The target is an N6 adenine-specific DNA methyltransferase N-terminal domain-containing protein from Heyndrickxia.

Target sequence: MSISLEQLLSKCKEIMHGKHLFIVQDLLVLKIINDLFEKERREIRKDFLVRGICSKEVDGLIEEPEYFKGFYIPQSARWHNLTRLQKEASLDIYHALNDIVEKNDIDIPLFNTKRLSIPSGQSLRLVKLIDFYNFSPENIKEMYRIIHNWSQENEISSNSLMLLQA

Starting minibinder sequence: MRRTPAELVEEAREALRAAPDRKEVIKIFAAIYRALREYPDEEASDEAFQELLRLFREARARAERRERRRR

Structure prediction before any mutation:
Amino acid sequence: MSISLEQLLSKCKEIMHGKHLFIVQDLLVLKIINDLFEKERREIRKDFLVRGICSKEVDGLIEEPEYFKGFYIPQSARWHNLTRLQKEASLDIYHALNDIVEKNDIDIPLFNTKRLSIPSGQSLRLVKLIDFYNFSPENIKEMYRIIHNWSQENEISSNSLMLLQA
Amino acid sequence: MRRTPAELVEEAREALRAAPDRKEVIKIFAAIYRALREYPDEEASDEAFQELLRLFREARARAERRERRRR
């Protein structure tokens, strides 16, 4: 049974002890755009397979940004790559967000350049909690509204939420 | 104002003929596929896709031969 987005946000705030909540927002945005990208990628892959292209050739073809209506997510910024080595490395949210902005030529002011290192224990807990949640395009407007209201309540100044409006 | 599947394939044919390397060949294929994918007539779109795929494979093979000769 999945928890509501409001419950997810509350639990993330607890993990952070109410501090540095812009990290929660930035991580959620990253997960949301990742889920949208992976859904579109799976749909294109399925379409190629149905049309008779073998899986080996398909896997070589679908790394081209031009296929995607939404944001193309470079390998370094994909959620599974960011989270795979969590035991041994700090999460680099801002490197990933900047890679996405650069790769997609997005005209949004650079994300906060103040890098805040969070303890790997907190980052691991946040990632595991957020990873459980599955985002889909059907709910994007409602999800944006919920996160935006939460961001206002907590006076978060991060520009990352602008990515969901694009 | 919307280009037909047949028009998209002809655009692809010209662009693929002129493509200098594998990167450009793949990019052209992706752009035309994306436009075809939005077209509602499934039969026309699939026919166009099969021709696009044939053109793509020919162009990719040509680009690979050029790259080998440059070694």

All structures and binding outcomes here are computed predictions, not measurements.

Trial 1 introduces I26V+K27Y+F49R+R60L. Binder Ile26 packs against target Glu64, Lys27 grazes Glu64 and Glu66, Phe49 rests on Phe48, Arg51 and Ile53, and Arg60 pairs with Glu57. The combination appears to impair predicted binding severely, leaving no reliable pose. Arg49 would put positive charge beside target Arg51 and Leu60 cannot form a salt bridge, though neither effect is isolated.

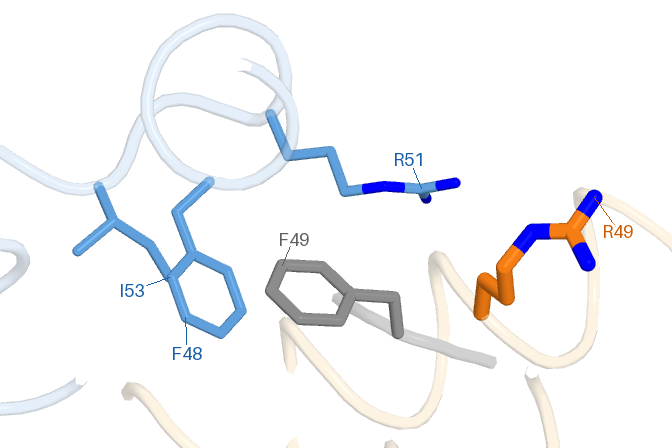
F49R near target Phe48, Arg51 and Ile53, with the old side chain gray, the new one orange and target residues blue. In every panel, a dashed line is a polar contact in that particular model; some don't hold up in repeat predictions, and the text doesn't count them.

Trial 2 tests A30E+R37K+E38Q+R60Y. Binder Ala30 sits against target Glu66 and Tyr67, Arg37 and Arg60 pair with Glu43 and Glu57, respectively, and Glu38 brushes Lys69. The predicted binding outcome, relative to the parent, is a large loss. No dependable complex emerges. Repulsion between Glu30 and target Glu66 is one possible cause.

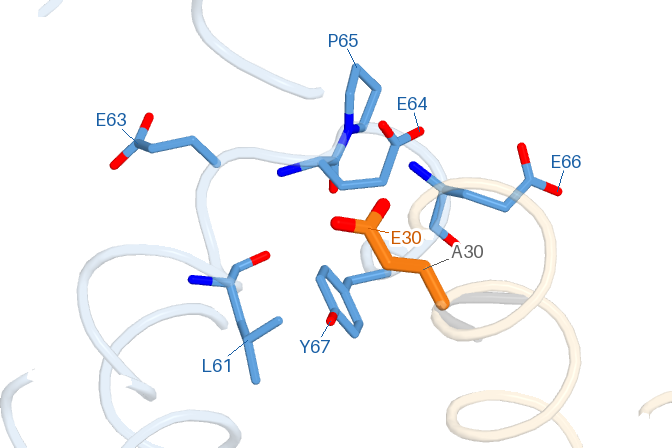
A30E, overlaid on the parent's pose, near target Glu64, Glu66 and Tyr67.

Trial 3 makes L53H in helix 3, where binder Leu53 packs against target Ile53. The mutation may render the binder far less potent than the parent in the model. Its placement becomes uncertain, suggesting that a polar imidazole is a poor substitute for leucine at this hydrophobic contact.

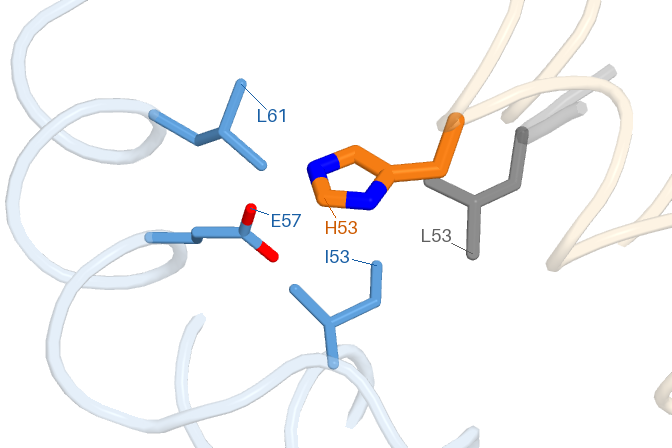
L53H near target Ile53, Glu57 and Leu61.

Trial 4 combines F29I+Y33W+E38M+Q50E. Binder Phe29 contacts target Tyr67, while Tyr33 lies against Ile44, Asp47, Phe48 and Tyr67 and hydrogen-bonds to Asp47. Binder Glu38 skims target Lys69, and Gln50 bonds to the Arg51 backbone. The variant is predicted to perform far worse than the parent, with no trustworthy pose. Reshaping two aromatic contacts and removing the tyrosine hydroxyl may both contribute.

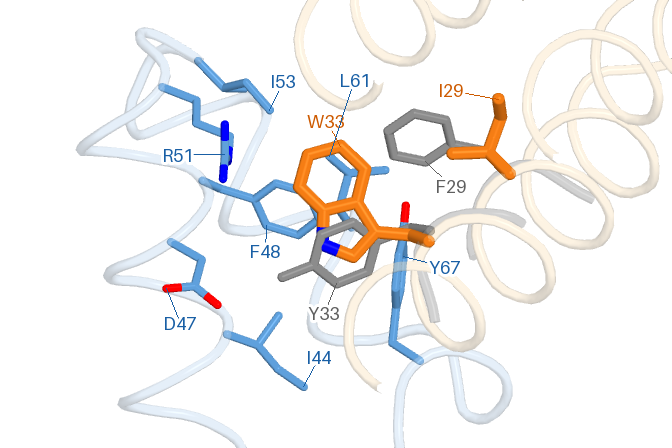
Y33W and F29I near target Ile44, Asp47, Phe48 and Tyr67.

Trial 5 applies K27F+F29Y+R34F+R37M in helix 2. Binder Lys27 lies at the fringe of target Glu64 and Glu66, Phe29 and Arg34 contact Tyr67, Arg34 bonds to the Phe68 backbone, and Arg37 pairs with Glu43. The binder is now expected to bind much less readily. Its position is unresolved, perhaps because three positive charges are removed opposite an acidic surface.

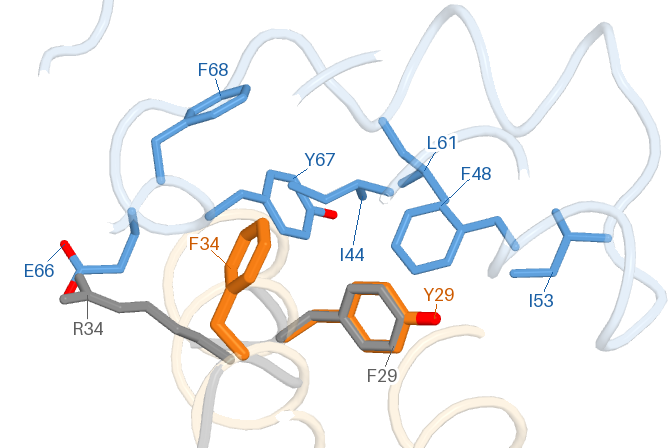
R34F and F29Y, overlaid on the parent's pose, near target Phe48, Tyr67 and Phe68.

Trial 6 makes Y33G, removing the binder side chain that contacts target Ile44, Asp47, Phe48 and Tyr67. This appears to weaken predicted binding sharply, and no convincing pose remains. Glycine supplies neither the packing nor the hydrogen bond to Asp47, and may also destabilize helix 2.

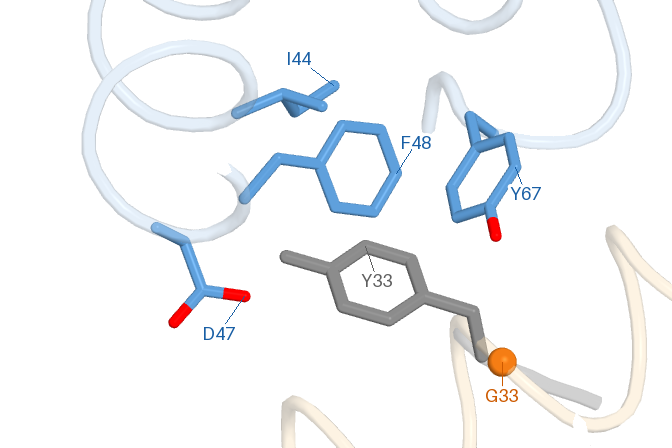
Y33G near target Ile44, Asp47, Phe48 and Tyr67.

Trial 7 makes A30M, lengthening the small binder side chain that touches target Glu66 and Tyr67. The computed binding outcome is a gain over the parent. Met30 packs against target Phe48 and Tyr67, probably because its flexible, nonpolar chain reaches aromatic surface that alanine cannot. Nearby contacts shift: binder Arg22 gains a salt bridge to target Glu64, and Lys23 and Ile26 meet Glu66. Binder Tyr33 leaves target Ile44 and Tyr67, and Arg34 loses its bond to the Phe68 backbone. This variant becomes the parent.

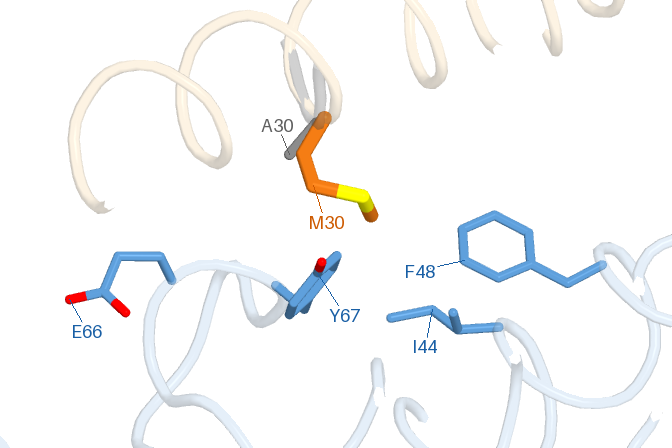
A30M, with the earlier binder overlaid on the new pose, near target Ile44, Phe48, Glu66 and Tyr67.

Trial 8 introduces K27R+R37K+Y39H+D46Q. In the parent, Lys27 packs against target Glu66, Arg37 grazes Glu43, Asp47 and Arg51, loop residue Tyr39 has no lasting contact, and Asp46 pairs with Arg51. The set may render the binder more potent, according to the model. Arg27 adds a salt bridge to target Glu66, and Gln46 holds Arg51 by a hydrogen bond in place of the former salt bridge. Lys37 stays marginal, His39 remains off the interface, and binder Phe49 loses contact with target Phe48. The new charge pair could explain the gain, but is not tested alone. All four mutations are carried forward.

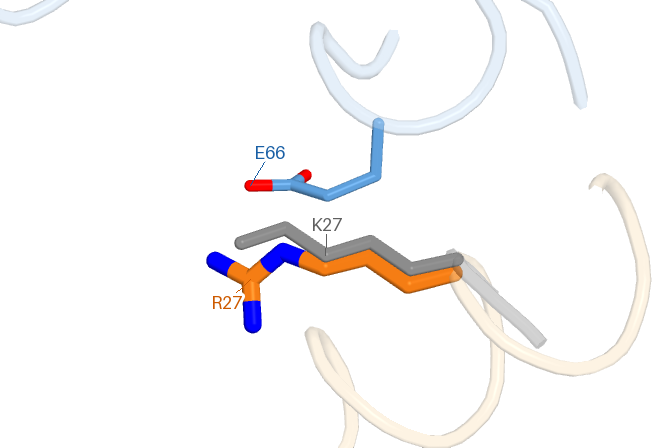
K27R beside target Glu66.

Trial 9 tests R22I+M30A+R34W+R57I. Binder Arg22, Arg34 and Arg57 pair with target Glu64, Glu40 and Glu57, respectively. Arg34 also contacts target Lys69 and the Tyr67 backbone, and Met30 lies on Phe48 and Tyr67. The variant fares far worse than the parent in predicted binding and has no reliable pose. Losing three salt bridges along with the methionine packing is a likely explanation.

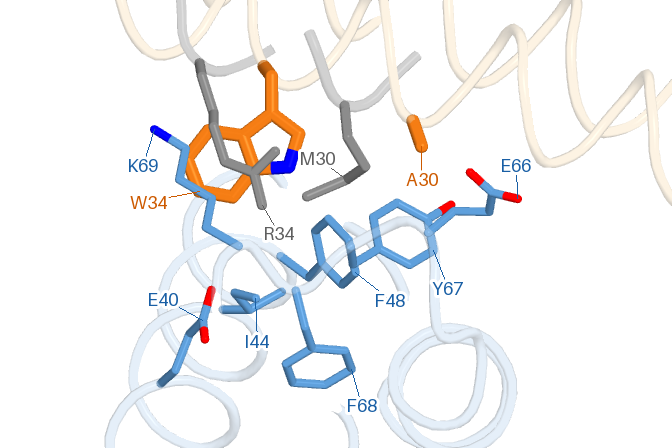
R34W and M30A near target Glu40, Phe48, Tyr67 and Lys69.

Trial 10 combines K23R+Y33Q+L53Y+F56W. Binder Lys23, Leu53 and Phe56 pack against target Glu66, Ile53 and Leu61, respectively, while Tyr33 bonds to Asp47 and lies against Asp47, Phe48 and Arg51. The binder is now predicted to bind much less readily. Arg23, Tyr53 and Trp56 keep their partners, and Tyr53 adds a hydrogen bond to target Glu57, but Gln33 only bonds to Arg51. Binder Lys37 and Ser45 gain contacts with target Asp47 and Arg51, while Arg27 and Arg57 lose their salt bridges. The new polar contacts seemingly cannot replace those bridges and the ring at position 33.

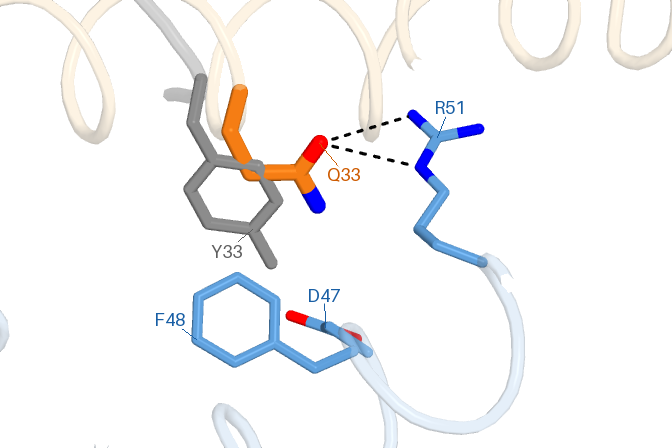
Y33Q near target Asp47, Phe48 and Arg51.

Trial 11 applies F29L+M30I+F49Y+R60M. Binder Phe29 and Met30 both contact target Phe48, Met30 also reaches Tyr67, Phe49 rests on Arg51 and Ile53, and Arg60 pairs with Glu57. These mutations appear to impair modelled binding greatly, and the pose is indeterminate. Hydrophobicity alone may not suffice at positions 29 and 30, although the changes in helix 3 could equally be responsible.

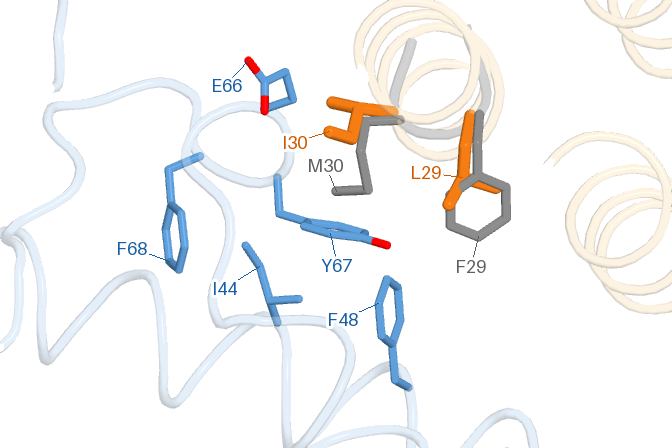
M30I and F29L, overlaid on the parent's pose, near target Phe48 and Tyr67.

Trial 12 introduces R22K+F29Y+Y33V+R60Y. Binder Arg22 and Arg60 pair with target Glu64 and Glu57, Phe29 contacts Phe48, and Tyr33 engages Asp47, Phe48 and Arg51. The predicted outcome against the parent is a heavy loss, without a credible complex. Valine lacks the reach and hydroxyl of Tyr33, one plausible cause among four changes.

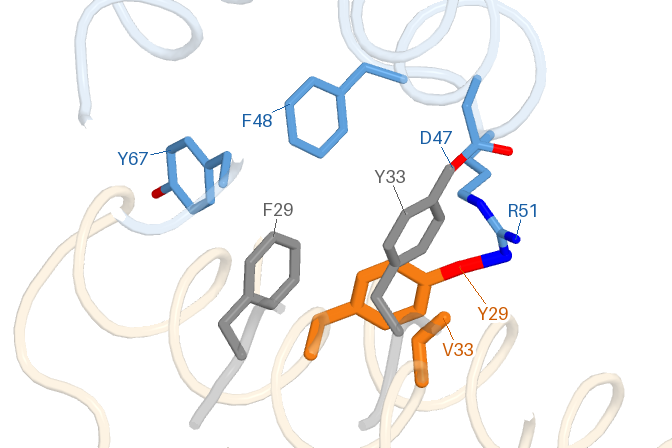
F29Y and Y33V near target Asp47, Phe48, Arg51 and Tyr67.

Trial 13 tests M30V+R34V+K37A+F49A. Binder Met30 contacts target Phe48 and Tyr67, Arg34 engages Glu40, Tyr67 and Lys69, Lys37 brushes Asp47 and Arg51, and Phe49 covers Arg51 and Ile53. The set may leave the binder far less potent in the model, which cannot place it reliably. Every replacement is shorter, so packing is probably lost on both helices.

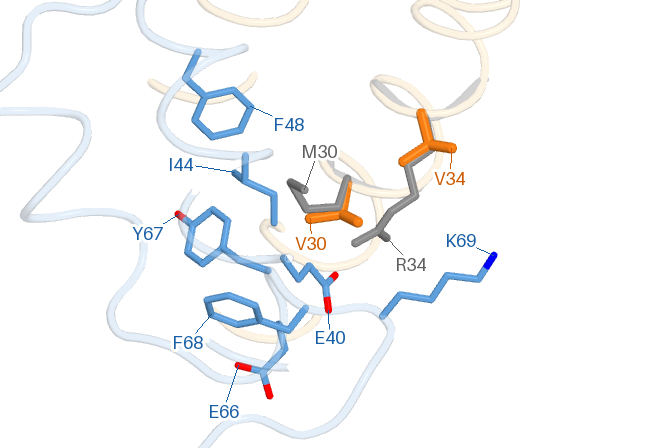
M30V and R34V, overlaid on the parent's pose, near target Glu40, Phe48, Tyr67 and Lys69.

Trial 14 makes L16F in binder helix 1, where Leu16 has no persistent target contact. The variant is predicted to perform about on par with the parent. Phe16 also stays off the interface, which probably explains the tolerance, though binder Gln46 now packs against target Arg51. The parent is retained.

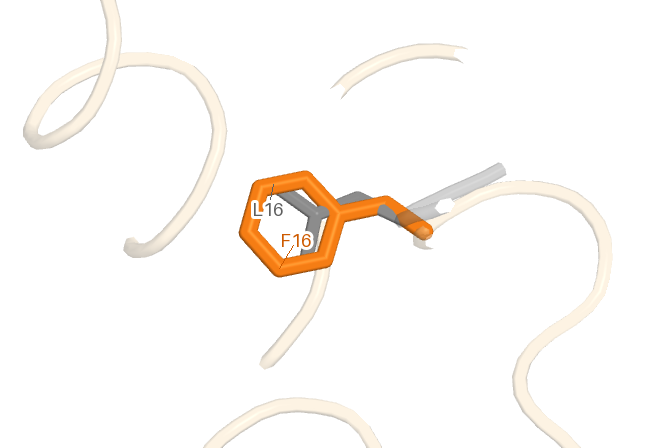
L16F, with no target residue close enough to draw.

Trial 15 makes S45K in helix 3, where binder Ser45 only grazes target Arg51. The binder is now expected to bind far less readily. Lys45 sits close to the like-charged Arg51, so repulsion is the likely cause. Binder Lys37, Glu42 and Phe56 gain contacts with target Asp47, Arg51 and Tyr67, respectively, but Arg60 loses its salt bridge to Glu57.

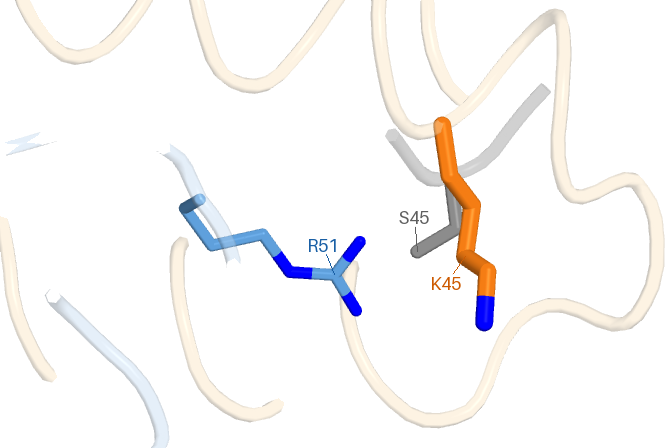
S45K beside target Arg51.

Trial 16 makes E58A at a helix 3 position with no lasting target contact. The mutation appears to have essentially no effect on predicted binding. Ala58 is likewise uninvolved, suggesting that the binder's charge here is dispensable. It is not carried forward.

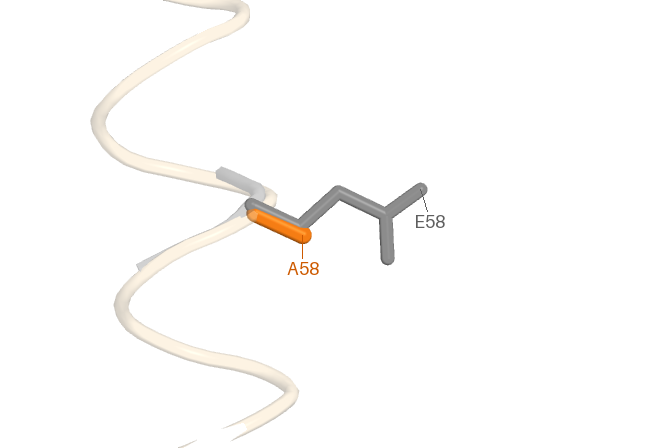
E58A, with no target residue close enough to draw.

Trial 17 makes E42P, replacing a helix 3 glutamate that does not steadily touch the target. The computed binding outcome relative to the parent is a wash. Pro42 makes no stable contact either, while binder Gln46 gains packing against target Arg51. Proline is probably tolerated because it falls near the start of the helix. The parent is kept.

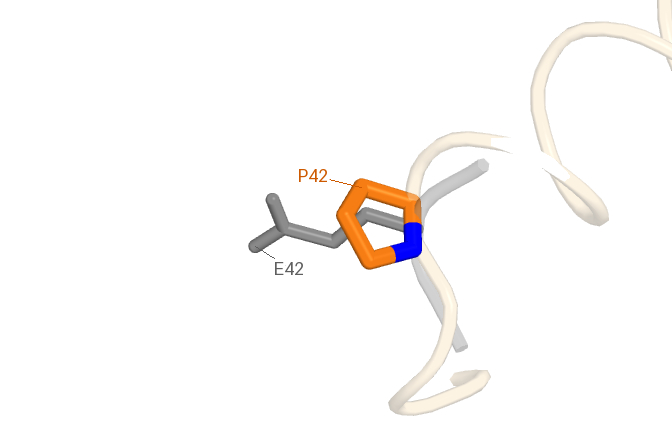
E42P, with no target residue close enough to draw.

The best design is the trial 8 variant, K27R+A30M+R37K+Y39H+D46Q relative to the start. It is predicted to bind far better than the starting design, with a confidently modelled interface.

Final sequence: MRRTPAELVEEAREALRAAPDRKEVIRIFMAIYRALKEHPDEEASQEAFQELLRLFREARARAERRERRRR

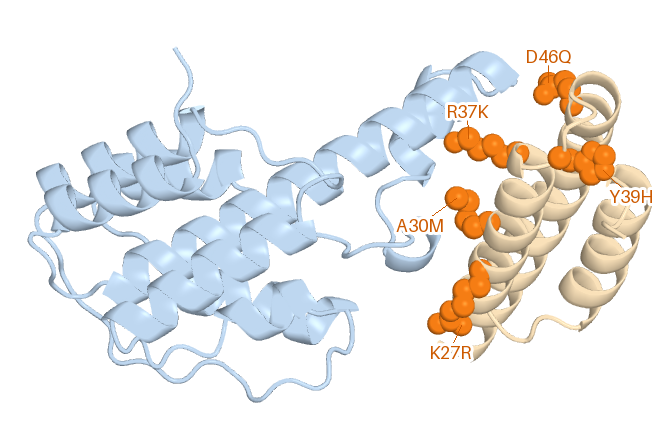
The final complex, with the target pale blue, the binder pale orange and side chains that differ from the start shown as orange spheres.

The predictions favor a hydrophobic center spread over binder helices 2 and 3. On helix 2, Ile26, Phe29 and a long, flexible Met30 cover target Phe48 and Tyr67, and Tyr33 supplies both a ring for packing and a hydrogen bond to Asp47. On helix 3, Phe49 and Leu53 cover target Ile53, and Phe56 meets Leu61. Around this center they favor positive side chains facing target glutamates: Arg22 at Glu64, Lys23 and Arg27 at Glu66, Arg34 at Glu40, and Arg57 and Arg60 at Glu57. Target Arg51 is met by neutral hydrogen-bonding partners, Gln46 and Gln50.

Single mutations support binder positions 30, 33 and 53 most directly, whereas the other preferences rest on modelled contacts and combined changes. The predictions argue against stripping the side chain from position 33, placing histidine at 53, or adding positive charge at 45 beside target Arg51. Sets that remove interface arginines or shorten the central side chains also fare poorly, while the substitutions tried at noncontacting positions 16, 42 and 58 make little predicted difference.